Antibody recognition of a halobacterial output domain

The target, a halobacterial output domain-containing protein from Halobacteriales, has the sequence: MNGELVVEYDEEFDRHVVEFDADDDRSTSEVVVYAVSEVSGEEPTTLRPLGTVIDPDALDTIFDRCPDDDRGDAHISFEYEGYEVTVFSHGRLTITESRT

The starting antibody Fv has the sequences: VH: QVQLTESGPGLVAPSQSLSITCTVSGFSLTDYQVHWVRQPPGKGLEWLVVIFLSGSTDYNSALKSRLSISKDNSKSQVFLKMNSLQTDDTAMYYCARNRVLKYWGQGTTLTVSS VL: DIELTQSPATLSVTPGDSVSLSCRASQSVRYRLHWYQQKSHESPRLLIKYAKHRESGIPSRFSGSGSGTDFTLSINSVETEDFGMYFCQQDRKLPATFGGGTKLEIK

Structure prediction before any mutation:
Amino acid sequence: MNGELVVEYDEEFDRHVVEFDADDDRSTSEVVVYAVSEVSGEEPTTLRPLGTVIDPDALDTIFDRCPDDDRGDAHISFEYEGYEVTVFSHGRLTITESRT
Amino acid sequence: QVQLTESGPGLVAPSQSLSITCTVSGFSLTDYQVHWVRQPPGKGLEWLVVIFLSGSTDYNSALKSRLSISKDNSKSQVFLKMNSLQTDDTAMYYCARNRVLKYWGQGTTLTVSS
Amino acid sequence: DIELTQSPATLSVTPGDSVSLSCRASQSVRYRLHWYQQKSHESPRLLIKYAKHRESGIPSRFSGSGSGTDFTLSINSVETEDFGMYFCQQDRKLPATFGGGTKLEIK
Repeated sequence: MNGELVVEYDEEFDRHVVEFDADDDRSTSEVVVYAVSEVSGEEPTTLRPLGTVIDPDALDTIFDRCPDDDRGDAHISFEYEGYEVTVFSHGRLTITESRT
Repeated sequence: QVQLTESGPGLVAPSQSLSITCTVSGFSLTDYQVHWVRQPPGKGLEWLVVIFLSGSTDYNSALKSRLSISKDNSKSQVFLKMNSLQTDDTAMYYCARNRVLKYWGQGTTLTVSS
Repeated sequence: DIELTQSPATLSVTPGDSVSLSCRASQSVRYRLHWYQQKSHESPRLLIKYAKHRESGIPSRFSGSGSGTDFTLSINSVETEDFGMYFCQQDRKLPATFGGGTKLEIK
């Protein structure tokens, strides 16, 4: 059974952090939606569809586009639900409040 | 620059309905959730309801049967309605932005009295 | 609902004293505990979010600590403008709830 995703807070950088395993059955897109749901308090089913702001398939393939030895440095950032979301190739994402 | 301003009727008779408006500026209601919180005179704070970016809502279950919240994104307004008012609904009513309530309005006083 | 119990209800102190305000949750709220100050006739002001993160513009004499169920707001060397009410709030689970408050008053 997949474990509960744990959203932590990094006070040094004022951001939410989720670490997720490459072996997780959930897609990266599902992890993003879950994490933003936890940070915002809104149910996942009522969030704006992630595909309206980023191609979920492109998000899921970020890990395959790294140069050989530096996959840990690859990332993609986008705005979603009033947050800036950054997804890292080794199963880390960060969420910060967007400033408007 | 971020501002929230509550406005309401001030004085209402028991059993009537309340309608309070939160007018916002410096941000879009399509991007941020808005909460309502009340404070009876000399007492603590009570969270009432949130309206999310999408328009979905969550209510304090103790008050859910009497509350409704809606918004008009184009007018930058959030509306709180409460039915069947009683004297213990007398309070200062605040709207606030973000899940962590950083930006607060100045509040508007509701007095429920016959 | 998650209850937050603040203690003491009232702290009477002289400016320059250092104080600690307690907030205890009925179940774990992990890091989702926030502290507010409220002066007479004013809206609440966010001091500390996520247990420990001091908001921009808040004096360094304010600090937060704790996690899970037990939280502390510390004020080193209380100043005259610090007198007022202090509330903790959790938003881990809806409904969001506030503690009953601690009044900080001049001795």

Antibody residues carry H: for the heavy chain or L: for the light, numbered sequentially along each chain, and unprefixed residues belong to the target. All structures and binding effects here are computational predictions, not experimental measurements.

The site is largely acidic. The heavy chain meets the helical Glu38 to Ser40, the following Gly41 and Glu42, and nearby Thr46, Glu81, Glu97 and Ser98. The light chain covers Val7 to Tyr9, Glu11, Asp14 and His16, mostly in strands.

The first mutant has leucine in place of H:Phe27 and serine in place of H:Phe52. Checked in silico, it looks like a major downgrade. H:Phe27 has no steady target contact, whereas H:Phe52 lies against Gly41 and Glu42. Lost ring packing is a plausible cause, but the mutant has no reliable pose and the two effects cannot be separated.

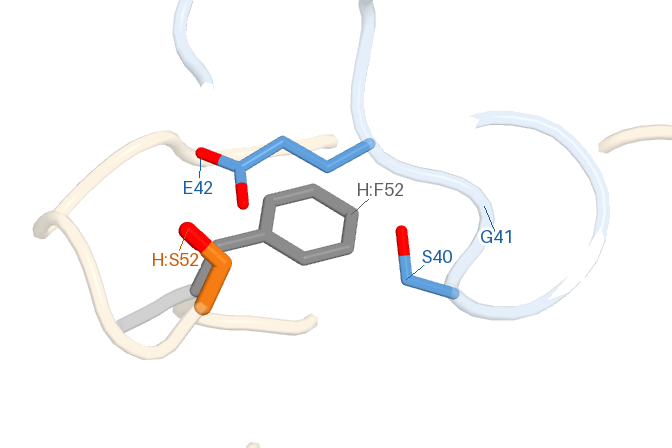
Serine in place of H:Phe52, overlaid on the earlier pose near Gly41 and Glu42, with the old side chain gray, the new orange and target residues blue. Only one of the repeated predictions is pictured each time, with dashes for its possible hydrogen bonds; the discussion ignores those that don't recur across predictions.

Relative to the starting design, serine in place of H:Arg99 leaves the predicted association about the same. Arginine hydrogen-bonds to the Glu38 and Val39 backbone and packs against Ser40 and Gly41, while serine only grazes Val39, Ser40 and Tyr83. New backbone bonds, from L:Arg32 to Val39 and H:Tyr32 to Thr100, may compensate. The arginine stays.

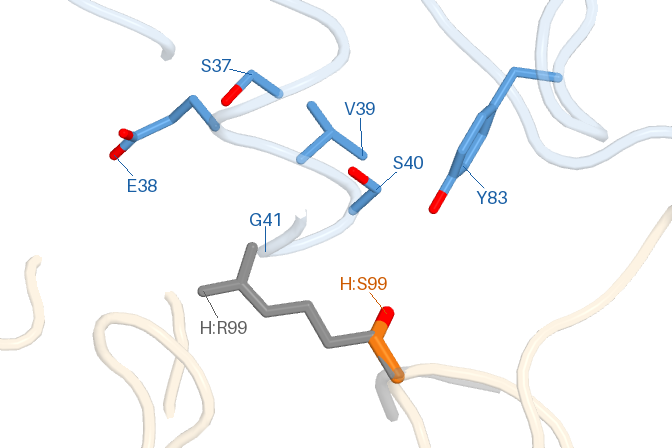
Serine in place of H:Arg99, with Glu38 to Gly41 and Tyr83.

Histidine in place of H:Phe52, with lysine in place of L:Arg30, is a large predicted loss for binding. A smaller, more polar ring replaces the one covering Gly41 and Glu42, and lysine replaces an arginine bonded to the Val7 backbone. Either could matter, since no dependable pose emerges.

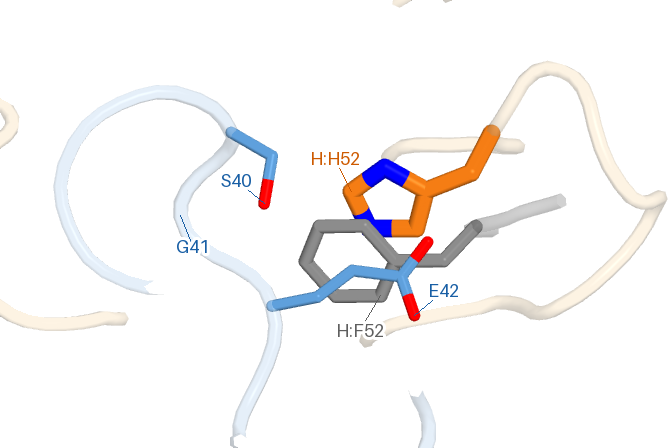
Histidine in place of H:Phe52, with Ser40, Gly41 and Glu42.

Modelled with the target, the mutant with aspartate in place of H:Phe52 and threonine in place of L:Lys52 seems a much weaker binder. Its placement is uncertain, but charge suggests a reason: aspartate brings a negative group toward Glu42, while threonine removes a positive one that rests against Glu11.

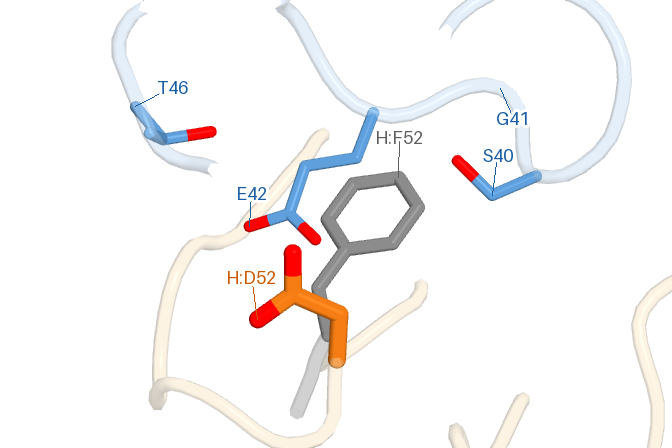
Aspartate in place of H:Phe52, overlaid on the earlier pose near Gly41, Glu42 and Thr46.

With tyrosine in place of H:Phe52 and asparagine in place of L:Leu94, the complex shows improved predicted binding. Tyrosine keeps the packing on Gly41 and Glu42 and adds a hydrogen bond to the Gly41 backbone. Neither residue at L:94 makes steady contact here. The added bond is a tempting explanation, though it is not isolated. Both mutations enter the best design so far.

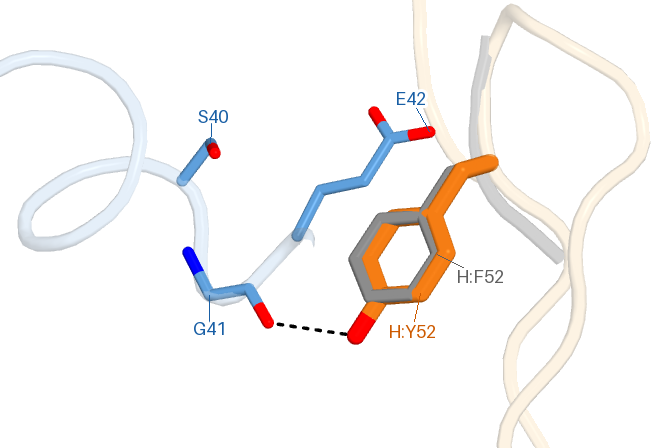
Tyrosine in place of H:Phe52, with Ser40, Gly41 and Glu42.

Phenylalanine in place of H:Tyr52, together with valine in place of H:Leu53, looks like an upgrade in silico. The restored ring keeps its packing but gives up the Gly41 bond, which therefore seems dispensable. Valine rests on Glu81 as leucine does, and bonds appear from H:Ser56 to Thr46 and L:Tyr31 to the Val7 backbone. The shorter side chain may let the loop settle better. Both mutations are carried forward, alongside L:Asn94.

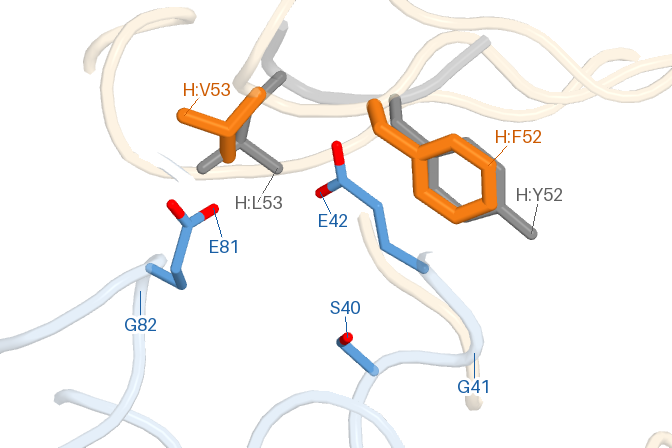
Phenylalanine in place of H:Tyr52 and valine in place of H:Leu53, with Gly41, Glu42 and Glu81.

Relative to the best design so far, tyrosine in place of H:Arg99 with arginine in place of L:Tyr50 greatly weakens the predicted association. No credible pose results. Since H:99 has already tolerated serine, suspicion falls on losing L:Tyr50, which packs against Tyr9 and His16 and bonds to the latter. A bulky ring at H:99 could also be at fault.

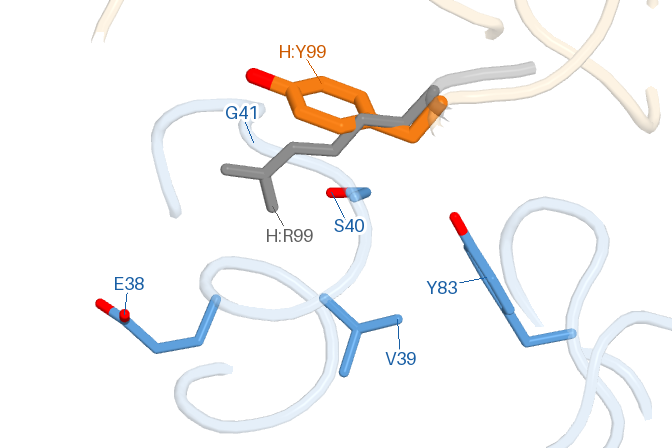
Tyrosine in place of H:Arg99, overlaid on the earlier pose near Glu38 to Gly41 and Tyr83.

Leucine in place of L:Ala96 is a predicted gain for binding. Neither residue steadily touches the target, so the effect is presumably indirect, perhaps through fuller packing between the antibody loops. L:Arg32 gains backbone bonds to Glu38 and Val39, H:Arg99 trades its Glu38 backbone bond for one to Ser40, and H:Ser56 leaves Thr46. The leucine joins the best design so far, in which L:Asn94 also bonds to the Gly41 backbone.

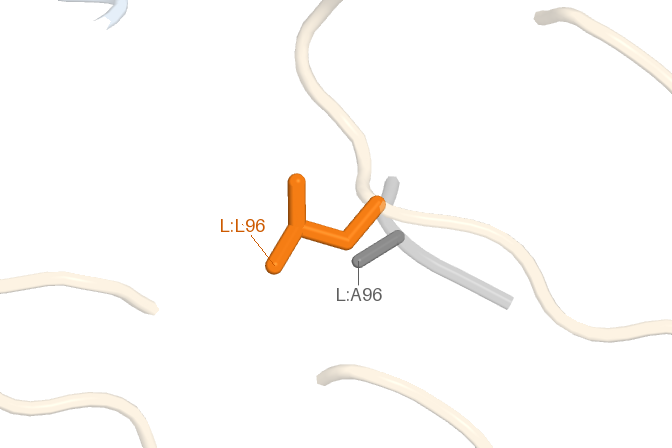
Leucine in place of L:Ala96, with no target residue close enough to be drawn.

The modelled mutant with asparagine in place of H:Tyr32 and leucine in place of L:Tyr50 appears to bind far more weakly. The first tyrosine bonds to the Ser98 backbone, and the second engages Tyr9 and His16. Leucine offers neither a flat ring nor a hydrogen-bonding side chain, but without a trustworthy pose the cause remains open.

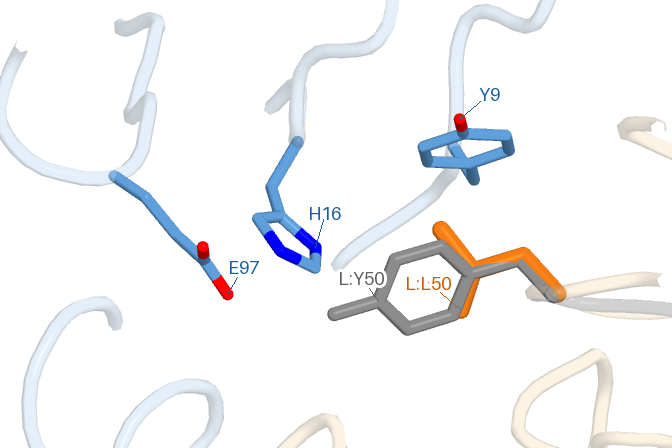
Leucine in place of L:Tyr50, overlaid on the earlier pose near Tyr9, His16 and Glu97.

With asparagine alone in place of H:Phe52, the complex shows impaired predicted binding. Asparagine still touches Glu42 but no longer covers Gly41, and L:Asn94 loses its bond there. Glycine leaves the backbone exposed, a surface that a broad ring probably fits better than a small amide.

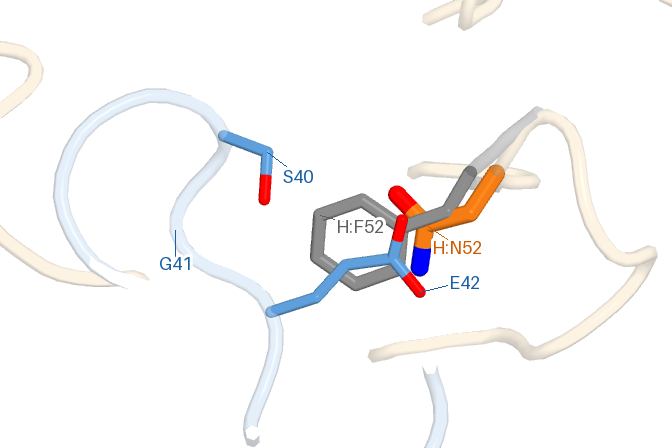
Asparagine in place of H:Phe52, with Ser40, Gly41 and Glu42.

Checked in silico, arginine in place of H:Phe52 with asparagine in place of H:Arg99 looks like a severe downgrade, and the pose is unresolved. Both original residues pack against Gly41, and H:Arg99 also bonds to the Ser40 backbone. Any attraction between the new arginine and Glu42 apparently cannot make up for the combined change.

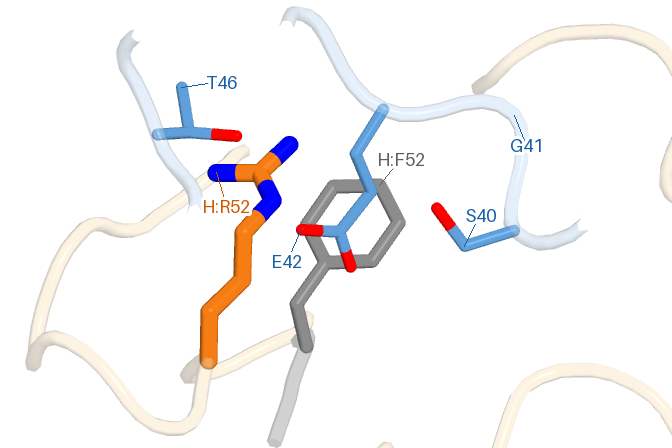
Arginine in place of H:Phe52, with Gly41, Glu42 and Thr46.

Histidine in place of H:Arg99, with tyrosine in place of L:Lys52, weakens the computed association relative to the best design so far. Histidine bonds to Tyr83 and the Val39 backbone, abandoning Ser40 and Gly41, and the L:Asn94 bond disappears. Tyrosine still packs on Glu11 but lacks a complementary charge. Either the shifted contacts or the two lost positive charges could be responsible.

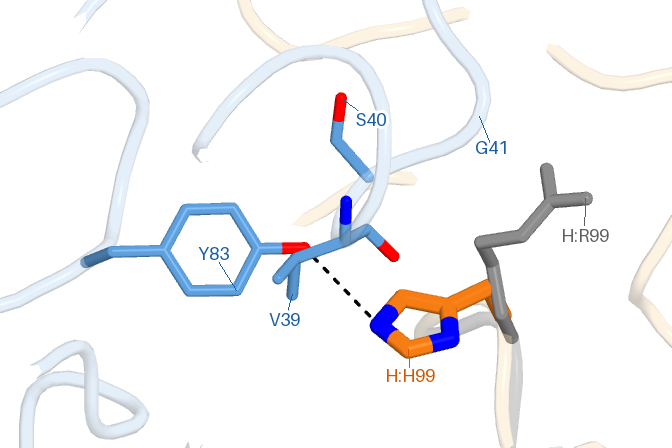
Histidine in place of H:Arg99, with Val39 to Gly41 and Tyr83.

Asparagine in place of the framework residue L:Lys49 is a predicted loss for binding. The salt bridge to Asp14 becomes an ordinary hydrogen bond, and L:Asn94 releases Gly41. Although H:Arg97 regains a salt bridge with Glu97, the result suggests that Asp14 is better served by a long, positive side chain.

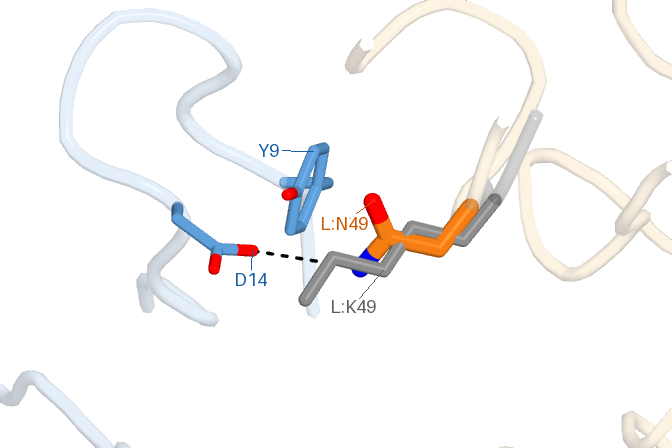
Asparagine in place of L:Lys49, with Tyr9 and Asp14.

The mutant with lysine in place of H:Tyr32 and serine in place of L:Asp91 is, as modelled, a much weaker binder. Lysine keeps the Ser98 backbone bond, and neither residue at L:91 makes steady target contact. However, L:Arg32 loses its hold on Val39. The aspartate may help position that arginine, though the contacts do not establish this.

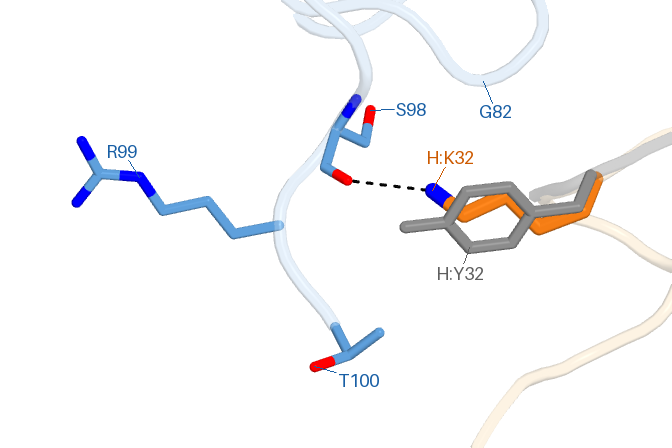
Lysine in place of H:Tyr32, with Gly82, Ser98, Arg99 and Thr100.

With glutamate in place of L:Tyr31 and leucine in place of L:Asn94, predicted binding is heavily impaired and no convincing pose is found. The tyrosine spans Val7, Glu8, Tyr9 and His16, bonding to the last. Glutamate removes that broad surface and may repel Glu8, while leucine cannot supply the asparagine side chain's polar groups near Gly41.

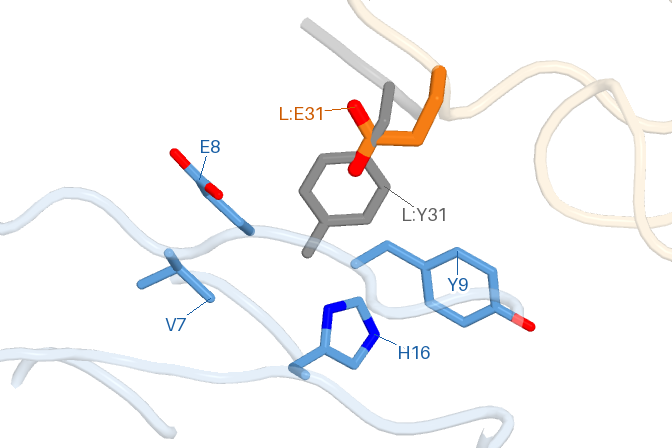
Glutamate in place of L:Tyr31, with Val7, Glu8, Tyr9 and His16.

Asparagine in place of H:Phe52, now with histidine in place of H:Ser54, looks like a downgrade in silico. Asparagine bonds to Glu42, while histidine exchanges serine's Glu42 bond for packing on Arg48 and a bond to Glu81. Gly41 again loses both the ring and L:Asn94, and the new contacts do not appear to repair the deficit seen with asparagine alone.

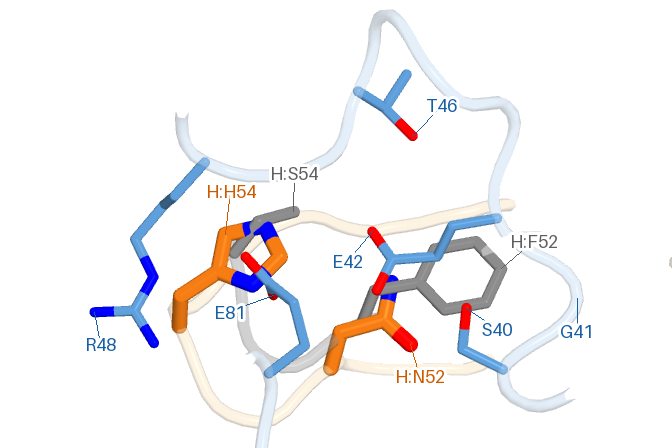
Histidine in place of H:Ser54 and asparagine in place of H:Phe52, with Gly41, Glu42, Arg48 and Glu81.

Relative to the best design so far, lysine in place of H:Tyr32 with asparagine in place of L:Arg32 weakens the predicted association. Lysine again holds the Ser98 bond, but asparagine, perhaps too short, loses Glu38 and Val39. L:Tyr31 also leaves His16, despite new light-chain bonds to Val7. The milder loss hints that lysine alone does not explain the earlier large drop.

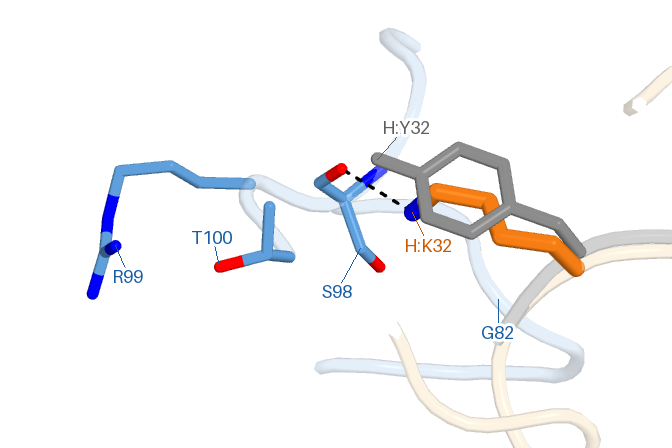
Lysine in place of H:Tyr32, with Gly82 and Ser98 to Thr100.

Leucine in place of both H:Ser56 and L:Arg32 is a large predicted loss for binding. H:Leu56 packs on Thr46 instead of bonding to Glu42, and L:Leu32 makes no steady contact. Bonds to the backbone from Glu38 through Gly41 vanish, and new salt bridges to Glu38 and Glu97 seem insufficient to replace this network.

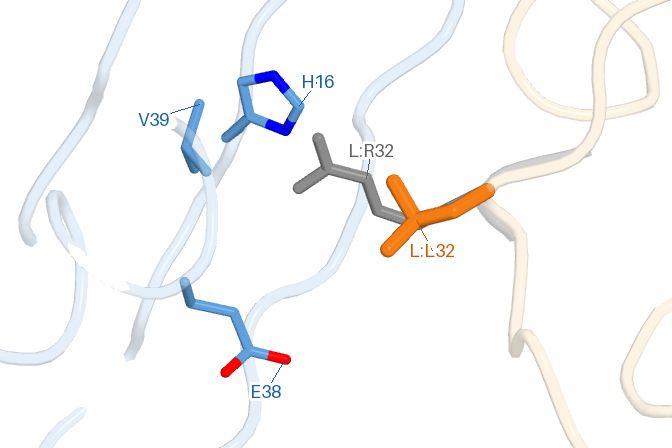
Leucine in place of L:Arg32, with His16, Glu38 and Val39.

The best design overall has valine in place of H:Leu53, asparagine in place of L:Leu94 and leucine in place of L:Ala96. It is predicted to bind far better than the start, with moderate confidence in its interface. Its sequences are: VH: QVQLTESGPGLVAPSQSLSITCTVSGFSLTDYQVHWVRQPPGKGLEWLVVIFVSGSTDYNSALKSRLSISKDNSKSQVFLKMNSLQTDDTAMYYCARNRVLKYWGQGTTLTVSS VL: DIELTQSPATLSVTPGDSVSLSCRASQSVRYRLHWYQQKSHESPRLLIKYAKHRESGIPSRFSGSGSGTDFTLSINSVETEDFGMYFCQQDRKNPLTFGGGTKLEIK

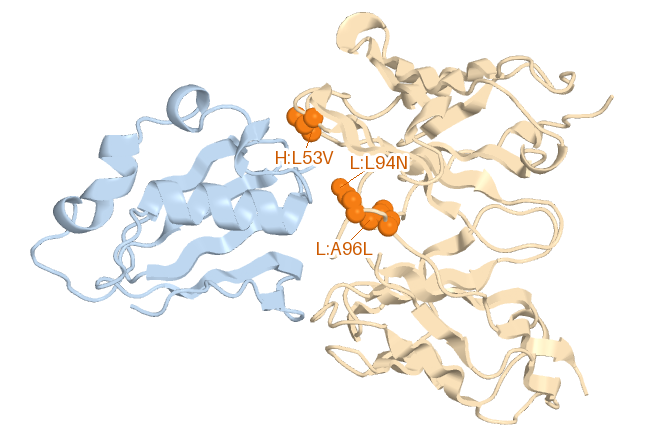
The final complex, with the target pale blue, the antibody pale orange and side chains that differ from the start as orange spheres.

The predictions favor covering Gly41 and Glu42 with phenylalanine or tyrosine at H:52, and surrounding the Glu38 to Gly41 backbone with hydrogen-bonding partners: L:Arg32, L:Asn94, H:Gln33 and H:Arg99, although serine is tolerated at H:99 in the starting design. Asp14 favors the positive L:Lys49, and leucine at L:96 seems to help indirectly.

On evidence from paired mutations only, the predictions also favor tyrosines at L:31 and L:50 against Tyr9 and His16, tyrosine at H:32, serines at H:54 and H:56 for Glu42, and valine at H:53 against Glu81. They argue against trading interface rings for small or charged side chains, placing acids beside the target's glutamates, and giving up backbone hydrogen bonds for scattered new salt bridges.